User: The target is a bacterial BrnT family toxin, with this sequence: MKEIIFEWDENKNQLNKVKHRIDFEEAKTVFYDDDAILFDDPDHSLEEERFLILGITEHDKLCIVSHCYRGEDNIIRIISARKATKNETKTYIRFAGGGRL

The starting minibinder is: SFEEEAEEIVRAAERRAGRPFEPSGPSEDGTGLILQAGKRDPEAAEALLEVVEEHLRREPGSPRLQRARALLRAARVLVLLREARRAR

The predicted pose of the binder on its target:
Amino acid sequence: MKEIIFEWDENKNQLNKVKHRIDFEEAKTVFYDDDAILFDDPDHSLEEERFLILGITEHDKLCIVSHCYRGEDNIIRIISARKATKNETKTYIRFAGGGRL
Amino acid sequence: SFEEEAEEIVRAAERRAGRPFEPSGPSEDGTGLILQAGKRDPEAAEALLEVVEEHLRREPGSPRLQRARALLRAARVLVLLREARRAR
């Protein structure tokens, strides 16, 4: 089984840090949130399936991270990251709050 | 409807695995129902993927089946990622 690794474009990382005050090192910690919510991204091109993951970073920020999978699903490529909106926050709370059913 | 097909997929996968699956959370549609059944359960995710692939052989152009497959594969990666971190 291949090791799962993260990758990204460093120029996009720097732009994301300036624009959203979130770098991709922090964004990747969202993937370890057991309560994170995974979506498909409807704005993706036909050439590449893109996904959104909504979860809490190691610094307690609720973020949405755009990403895709490459290789034999062993490479997670981070495309962008931003703070969650109020509606996305409500979604996260609803799913996490109902997890003890 | 796709919601009915999703329920059939989950039940077929449960028969394959020999146990019921516990949803990880609420779902609002058939794709979510499939995903929540396998999201944190690697054995369930594998069984669900097998059944989804069988359904796709009958309906290869189904966008909802294709989406369910993609989301299950992504969820499986996340489970493996988190398990590897815990094992360190």

Reply: All structures and binding outcomes here are computational estimates, and none has been measured.

User: Aspartate in place of the binder's Val77 and phenylalanine in place of its Leu81: keep or toss, binding-wise?

Reply: Toss; predicted binding worsens greatly. Both sit on the binder's fourth helix, where Val77 rests against the target's Ile4, Tyr69, Asp73 and Ile76, and Leu81 against its Ile4, Phe6 and Tyr32. The variant cannot be placed reliably on the target. A new charge or extra bulk may be hard to fit in this setting, but their effects cannot be separated.

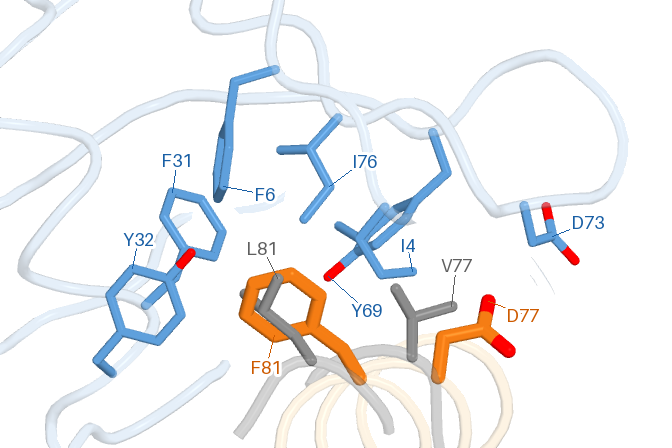
Phenylalanine in place of Leu81 and aspartate in place of Val77 near the target's Ile4, Phe6 and Tyr69, with old side chains gray, new ones orange and target residues blue. Here and below, any dashes link polar atoms that lie close in one sampled model; only those that persist from model to model count as bonds in the text.

User: Were the binder to carry glutamate in place of both Arg40 and Arg67, and asparagine in place of Leu81, how would it fare?

Reply: Likely far worse than the running best, still the starting design. The arginines form salt bridges with the target's Asp35 and Asp40, respectively. No dependable complex emerges, plausibly because glutamates repel those acids and polar asparagine suits Leu81's greasy patch poorly.

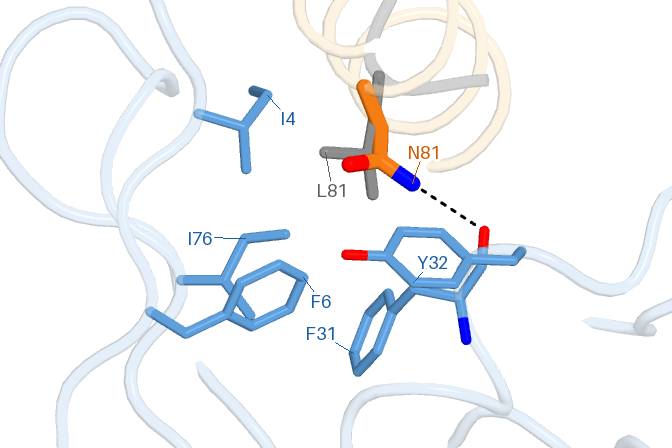
Asparagine in place of Leu81, with the target's Ile4, Phe6 and Tyr32.

User: Judge the variant with serine in place of Glu3, tyrosine in place of Ala74 and aspartate in place of Val77: does binding drop?

Reply: No, predicted binding climbs, making this the running best. On the fourth helix, Ala74 reaches only the target's Phe51 and Tyr69. Tyrosine also covers its Leu38, His67 and Ile76 and hydrogen-bonds to His67, apparently filling spare room. The binder shifts, and its Asp77 makes a salt bridge with the target's Lys2 and a hydrogen bond to Tyr69. Binder position 3 has no lasting contact either way. Aspartate's earlier poor showing thus seems to depend on its companions.

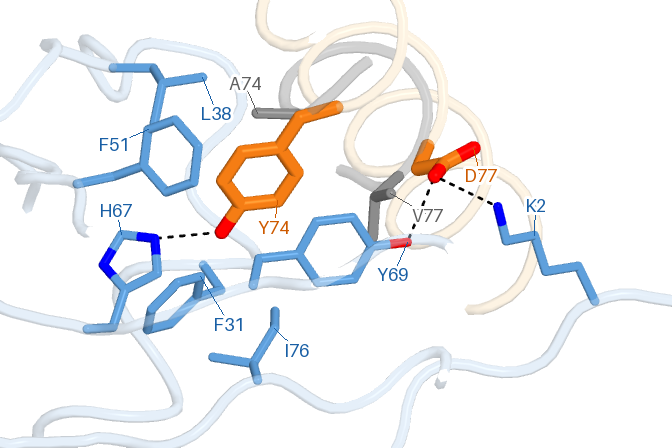
Tyrosine in place of Ala74 and aspartate in place of Val77, with the target's Lys2, Phe51, His67 and Tyr69.

User: Does binding get worse or better with tyrosine in place of Arg40, phenylalanine in place of Leu71 and aspartate in place of Arg85?

Reply: Worse, most likely. The binder's loop residue 40 trades its salt bridge with the target's Asp35 for a hydrogen bond to the backbone of Ala36. The binder's Phe71 adds the target's Leu38 and Phe39 to leucine's partners, Asp40 and Phe51, while binder position 85 stays against the target's Tyr32. Losing positive charge beside an acidic loop may outweigh the added packing.

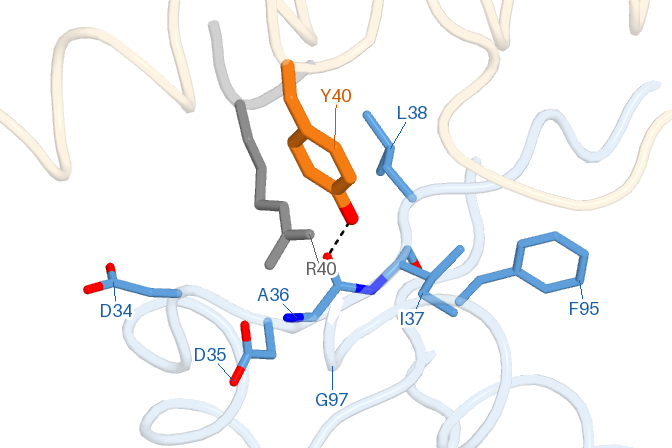
Tyrosine in place of Arg40, with the target's Asp34, Asp35 and Ala36.

User: I'm deciding whether to order the variant with serine in place of Pro26, valine in place of Gln36 and glutamate in place of Asp77. Is it better or worse than the running best?

Reply: Worse; modelled binding drops. The binder's loop residue Pro26 nestles against the target's Phe39, Thr91 and Phe95, and its second-helix Gln36 hydrogen-bonds to the backbone of the target's Leu38. Neither replacement holds a contact. Glu77 loses aspartate's polar links and merely grazes the target. With losses at every site, the cause is unresolved.

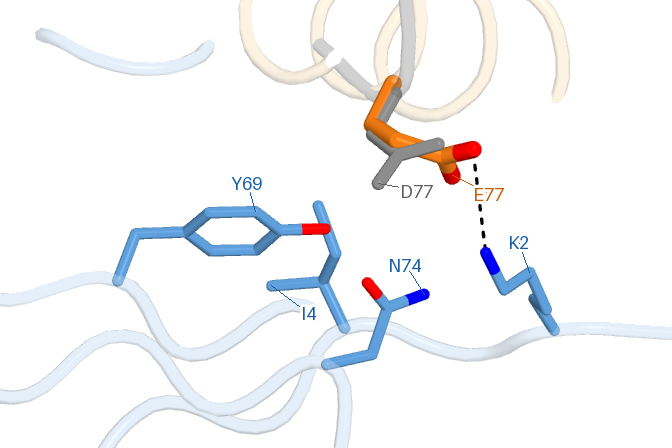
Glutamate in place of Asp77, with the target's Lys2, Ile4 and Tyr69.

User: Is the variant with arginine in place of Ser24, glutamate in place of Leu71 and asparagine in place of Asp77 predicted to bind more strongly?

Reply: No, it appears to bind far more weakly, with no trustworthy placement. Ser24 only skims the target, but Leu71 lies against the target's Phe51 and Asp40, probably an awkward place for a negative charge. Asparagine also lacks the charge that pairs Asp77 with the target's Lys2.

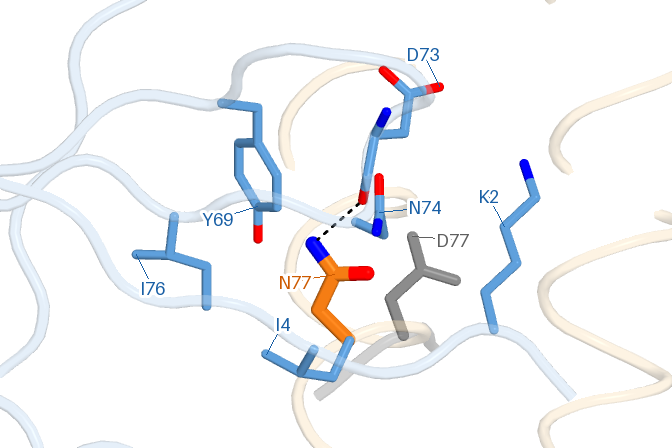
Asparagine in place of Asp77, with the target's Lys2 and Tyr69.

User: Glutamine in place of Lys39 and phenylalanine in place of Leu81: keep or toss?

Reply: Keep; predicted binding improves greatly, and this becomes the running best. The binder's loop residue Lys39 hydrogen-bonds to the backbone of the target's Ala36. Glutamine bonds to the backbone of Leu38 instead and leans against Ile37 and Leu38. The binder's Phe81 retains leucine's target partners, Ile4, Phe6 and Tyr32, and may fill that aromatic patch more fully. Either mutation could drive the gain.

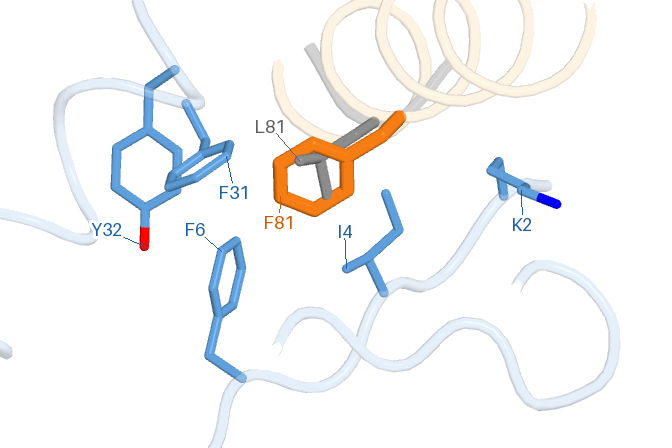
Phenylalanine in place of Leu81, with the target's Ile4, Phe6 and Tyr32.

User: How would the binder fare with asparagine in place of Ser24 and tyrosine in place of Arg86?

Reply: Likely worse than the running best. Binder loop position 24 just brushes the target's Ile37 and Phe95 either way. Near the end of the fourth helix, Arg86 forms a salt bridge with the target's Asp34. Tyrosine touches and hydrogen-bonds to that residue, but a neutral partner may serve it less well.

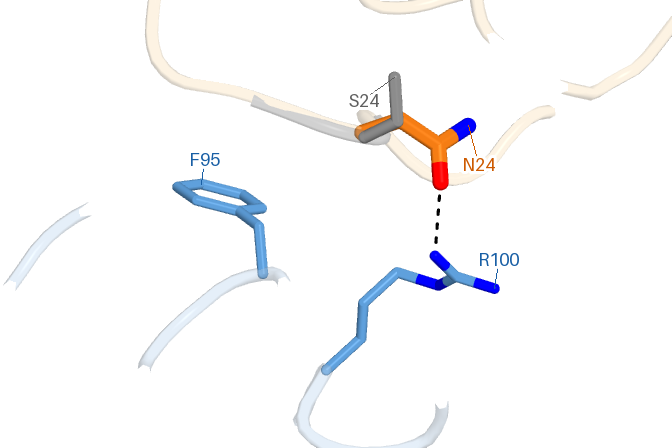
Asparagine in place of Ser24, with the target's Phe95 and Arg100.

User: Judge arginine in place of both Pro42 and Gln66, with alanine in place of Tyr74: does binding drop?

Reply: Yes, predicted binding drops steeply. Binder positions 42 and 66 have no stable target contact before or after. Of tyrosine's broad footprint, alanine retains only the target's Tyr69, and the binder's Asp77 loses its links to the target's Lys2 and Tyr69. The large ring probably anchors this region and helps position the aspartate, though the arginines could act indirectly.

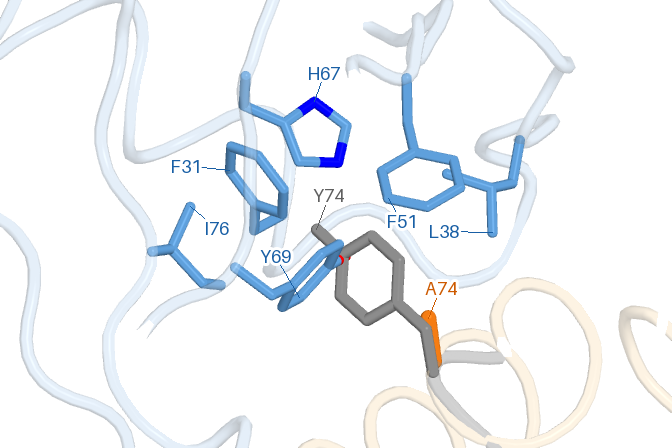
Alanine in place of Tyr74, with the target's Leu38, Phe51, His67 and Tyr69.

User: Is binding worse or better with alanine in place of Gly25, histidine in place of Tyr74 and glutamate in place of Asp77?

Reply: Worse, most likely. Ala25, in a binder loop, gains contact with the target's Ile37 and Phe39. Histidine preserves the hydrogen bond to the target's His67 but no longer reaches Ile76, and glutamate touches Tyr69 without aspartate's polar links. The smaller, more polar ring may fill the site less well.

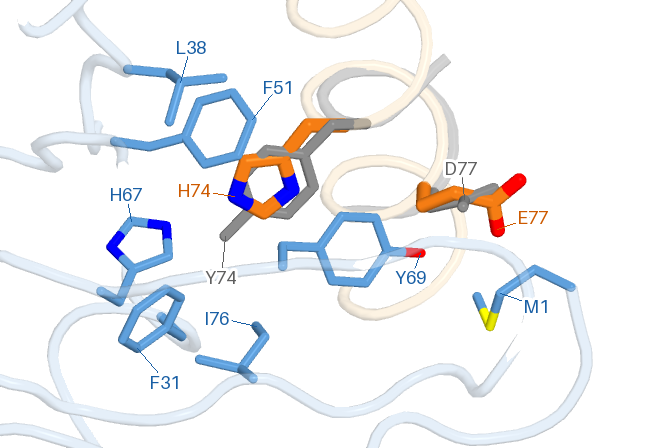
Histidine in place of Tyr74 and glutamate in place of Asp77, with the target's His67, Tyr69 and Ile76.

User: Should I order phenylalanine in place of both Glu22 and Arg82, with glutamine in place of Leu35?

Reply: No; modelled binding drops sharply. The binder's fourth-helix Arg82 hydrogen-bonds to the backbone of the target's Phe31 and Asp33, which phenylalanine cannot do; it only touches Tyr32. The binder's Gln35 keeps leucine's target neighbours, Leu38 and Phe39, and adds a backbone hydrogen bond, while position 22 stays clear. The binder shifts and its Pro26 loses its contacts, suggesting the damage spreads.

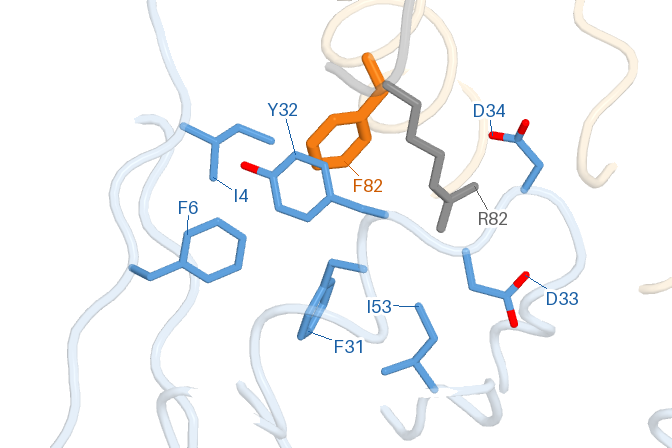
Phenylalanine in place of Arg82, with the target's Phe31, Tyr32 and Asp33.

User: Is the variant with proline in place of both Tyr74 and Asp77 predicted to bind more strongly?

Reply: No, it appears much weaker, and no credible complex forms. Proline can reproduce neither tyrosine's bond to the target's His67 nor aspartate's pairing with its Lys2. Lacking a backbone amide hydrogen, it probably also disrupts the binder's fourth helix.

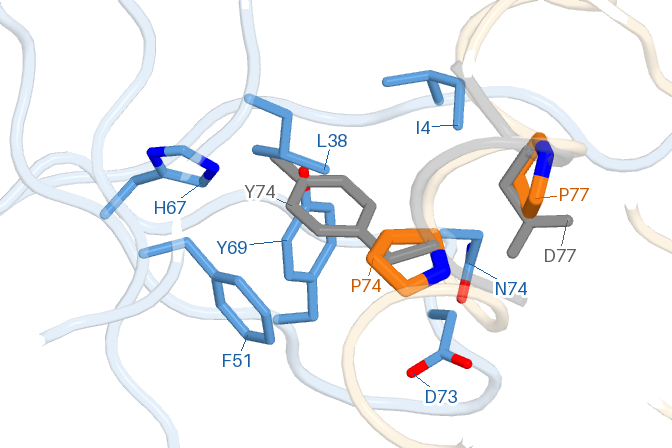
Proline in place of Tyr74 and Asp77, with the target's Phe51, His67 and Tyr69.

User: Valine in place of Leu35, phenylalanine in place of Arg40 and leucine in place of Arg86: keep or toss?

Reply: Toss; predicted binding worsens greatly. The arginines' salt bridges with the target's Asp35 and Asp34 vanish, and neither replacement finds a steady partner. On the binder's second helix, valine gives up leucine's packing against the target's Leu38 and Phe39, leaving a bond between backbones. The binder shifts, dislodging its Pro26. Greasy side chains seem ill suited to this acidic loop.

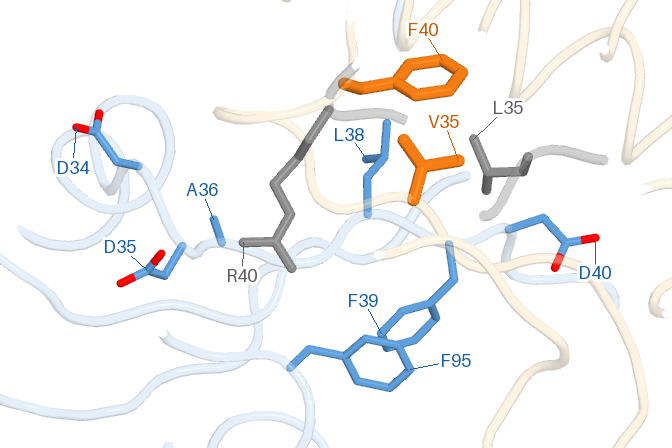
Phenylalanine in place of Arg40 and valine in place of Leu35, with the target's Asp35, Leu38 and Phe39.

User: How would the binder fare with leucine in place of Asp77 and methionine in place of Arg86?

Reply: Likely worse than the running best. Leucine settles against the target's Ile4 and Tyr69 but loses the salt bridge with Lys2 and the hydrogen bond to Tyr69. Methionine lets go of the target's Asp34. The new hydrophobic contact apparently does not repay the lost polar ones.

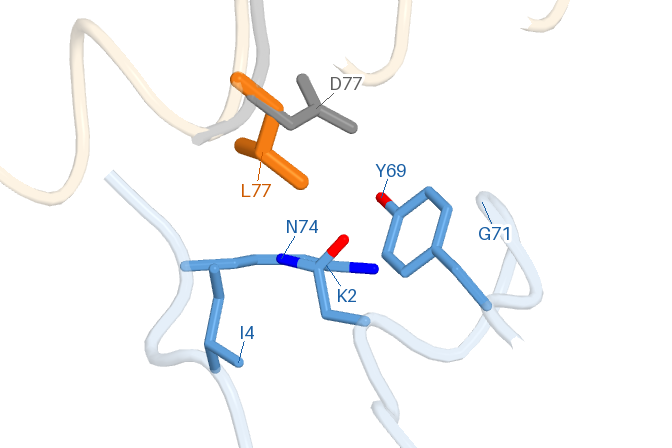
Leucine in place of Asp77, with the target's Lys2, Ile4 and Tyr69.

User: Judge isoleucine in place of Gln36 with histidine in place of Tyr74: does binding drop?

Reply: Yes, predicted binding falls a long way. Isoleucine touches the target's Phe95 but forfeits glutamine's hydrogen bond to the Leu38 backbone. Histidine again bonds to the target's His67 and falls short of Ile76. Both histidine variants decline, which suggests the hydrogen bond alone cannot replace tyrosine, though other mutations accompany each.

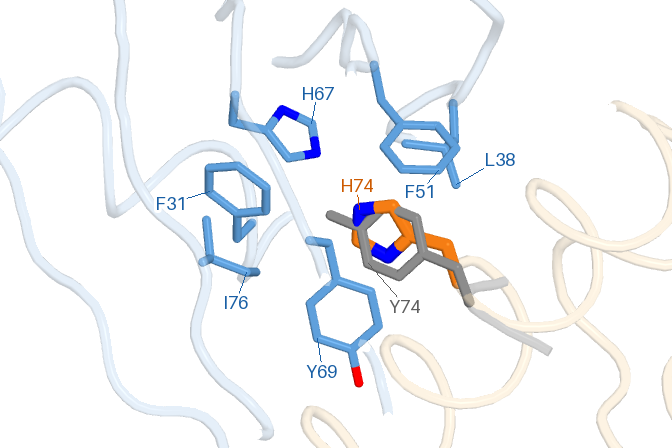
Histidine in place of Tyr74, with the target's Phe51, His67 and Ile76.

User: Does binding get worse or better with arginine in place of Glu22, alanine in place of Arg82 and methionine in place of Ala84?

Reply: Worse, most likely. Alanine loses Arg82's hydrogen bonds to the backbone of the target's Phe31 and Asp33 and only brushes Asp34. The binder's Met84 keeps the target's Met1 but loses Lys2, and binder position 22 remains out of contact. As with phenylalanine at position 82, the missing backbone bonds are a plausible cause.

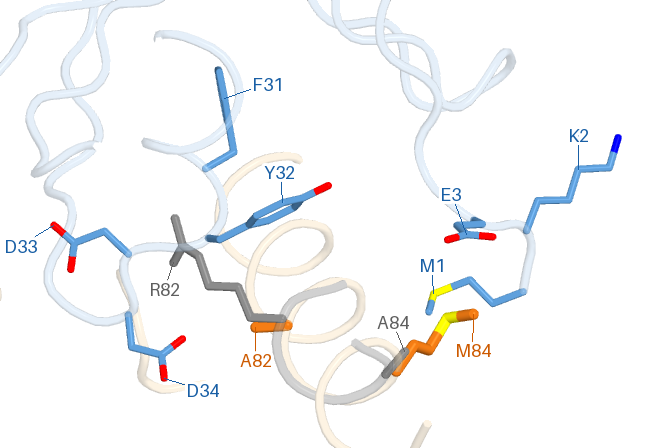
Alanine in place of Arg82 and methionine in place of Ala84, with the target's Met1, Phe31 and Asp33.

User: I'm considering ordering leucine in place of Glu22 with lysine in place of Arg67. Better or worse?

Reply: Worse; modelled binding drops. Binder position 22 again makes no lasting contact. On the fourth helix, lysine preserves the salt bridge with the target's Asp40 but loses arginine's contact with Phe51 and its hydrogen bonds to the backbone of Glu48 and Arg50. The binder's Pro26 also comes away. Arginine's broad, branched tip seems to offer more than charge here.

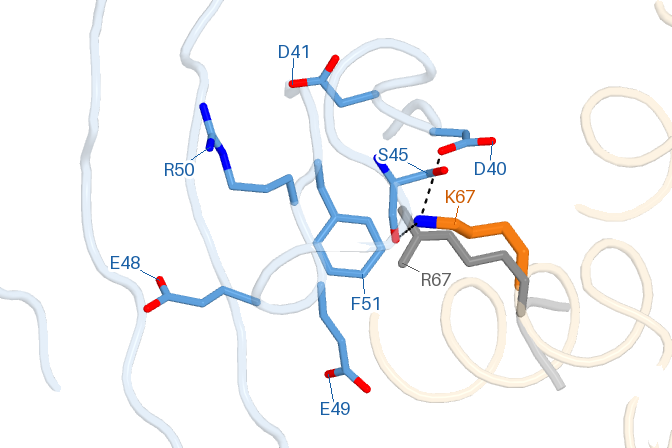
Lysine in place of Arg67, with the target's Asp40, Glu48, Arg50 and Phe51.

User: Is the variant with serine in place of Pro26, isoleucine in place of Gln39 and glutamate in place of Asp77 predicted to bind more strongly?

Reply: No, it appears far weaker. Serine abandons proline's seat on the target's Phe39, Thr91 and Phe95. Isoleucine still meets the target's Ile37 and Leu38, but both binder positions 39 and 36 lose their hydrogen bonds to the Leu38 backbone. Glutamate touches only the target's Tyr69. These losses probably add up.

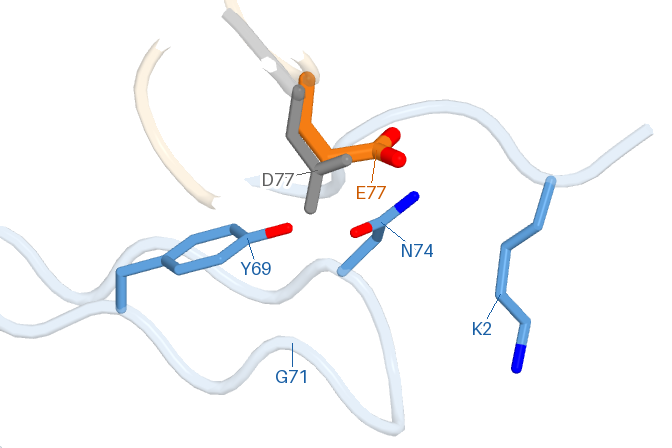
Glutamate in place of Asp77, with the target's Lys2 and Tyr69.

User: Lysine in place of Arg40, glutamate in place of Asp77 and tryptophan in place of Ala84: keep or toss?

Reply: Either. Predicted binding is about the same, so the running best stands. Lysine trades arginine's salt bridge with the target's Asp35 and bond to the Phe95 backbone for hydrogen bonds to the backbone of Asp35 and Ala36. Glutamate again touches only the target's Tyr69, while tryptophan lies against its Met1 and Glu3. Unless the others compensate, glutamate costs little, so its companions may explain the earlier declines.

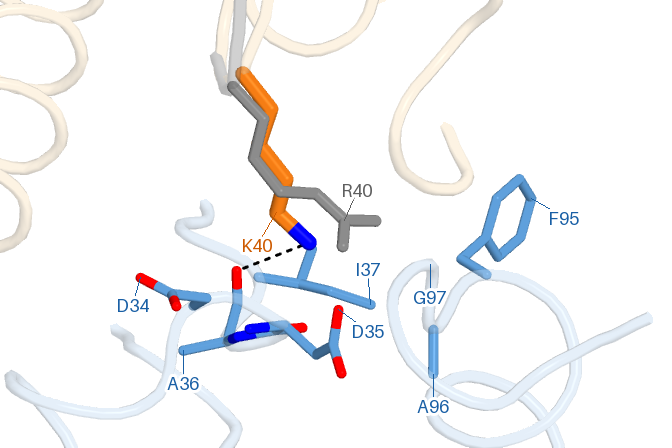
Lysine in place of Arg40, with the target's Asp35, Ala36 and Phe95.

User: Which design is best overall?

Reply: The one carrying Ser3, Gln39, Tyr74, Asp77 and Phe81, which is predicted to bind far better than the starting design, with a confidently modelled interface. Its sequence is: SFSEEAEEIVRAAERRAGRPFEPSGPSEDGTGLILQAGQRDPEAAEALLEVVEEHLRREPGSPRLQRARALLRYARDLVLFREARRAR

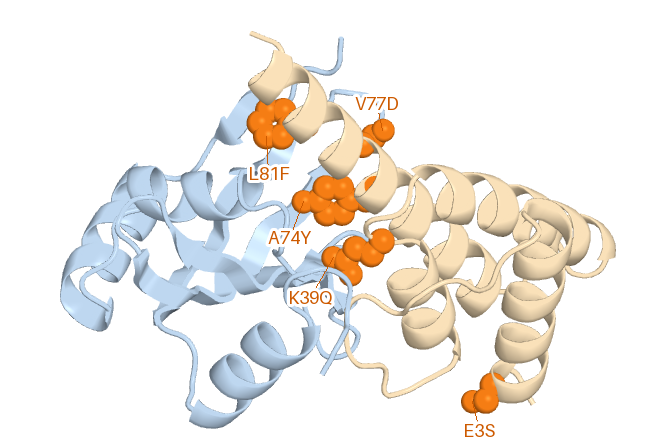
The final complex, with the target pale blue, the binder pale orange and the side chains that differ from the start as orange spheres.

User: What does this target want from a binder?

Reply: The predictions favor a helix that sets large aromatic side chains on the target's hydrophobic patches: tyrosine at binder position 74, against the target's Leu38, Phe51, His67, Tyr69 and Ile76, and phenylalanine at 81, against its Ile4, Phe6 and Tyr32. Binder Leu71 covers the target's Phe51, and binder Asp77 pairs with the target's Lys2, though glutamate can be tolerated there.

They also favor positive charge facing the target's aspartates: binder Arg67 at Asp40, Arg86 at Asp34, and Arg40, or possibly lysine, at Asp35. The target's exposed backbone suits hydrogen-bonding side chains, namely the binder's Gln36, Gln39, Arg67 and Arg82, while the binder's Pro26 and Leu35 supply nonpolar contact around the target's Phe39.

The predictions disfavor shrinking the binder's Tyr74, putting proline in its fourth helix, adding negative charge beside the target's acidic loops, and swapping the interface arginines or glutamines for greasy residues. Because every variant combines mutations, each preference for a single position remains an inference.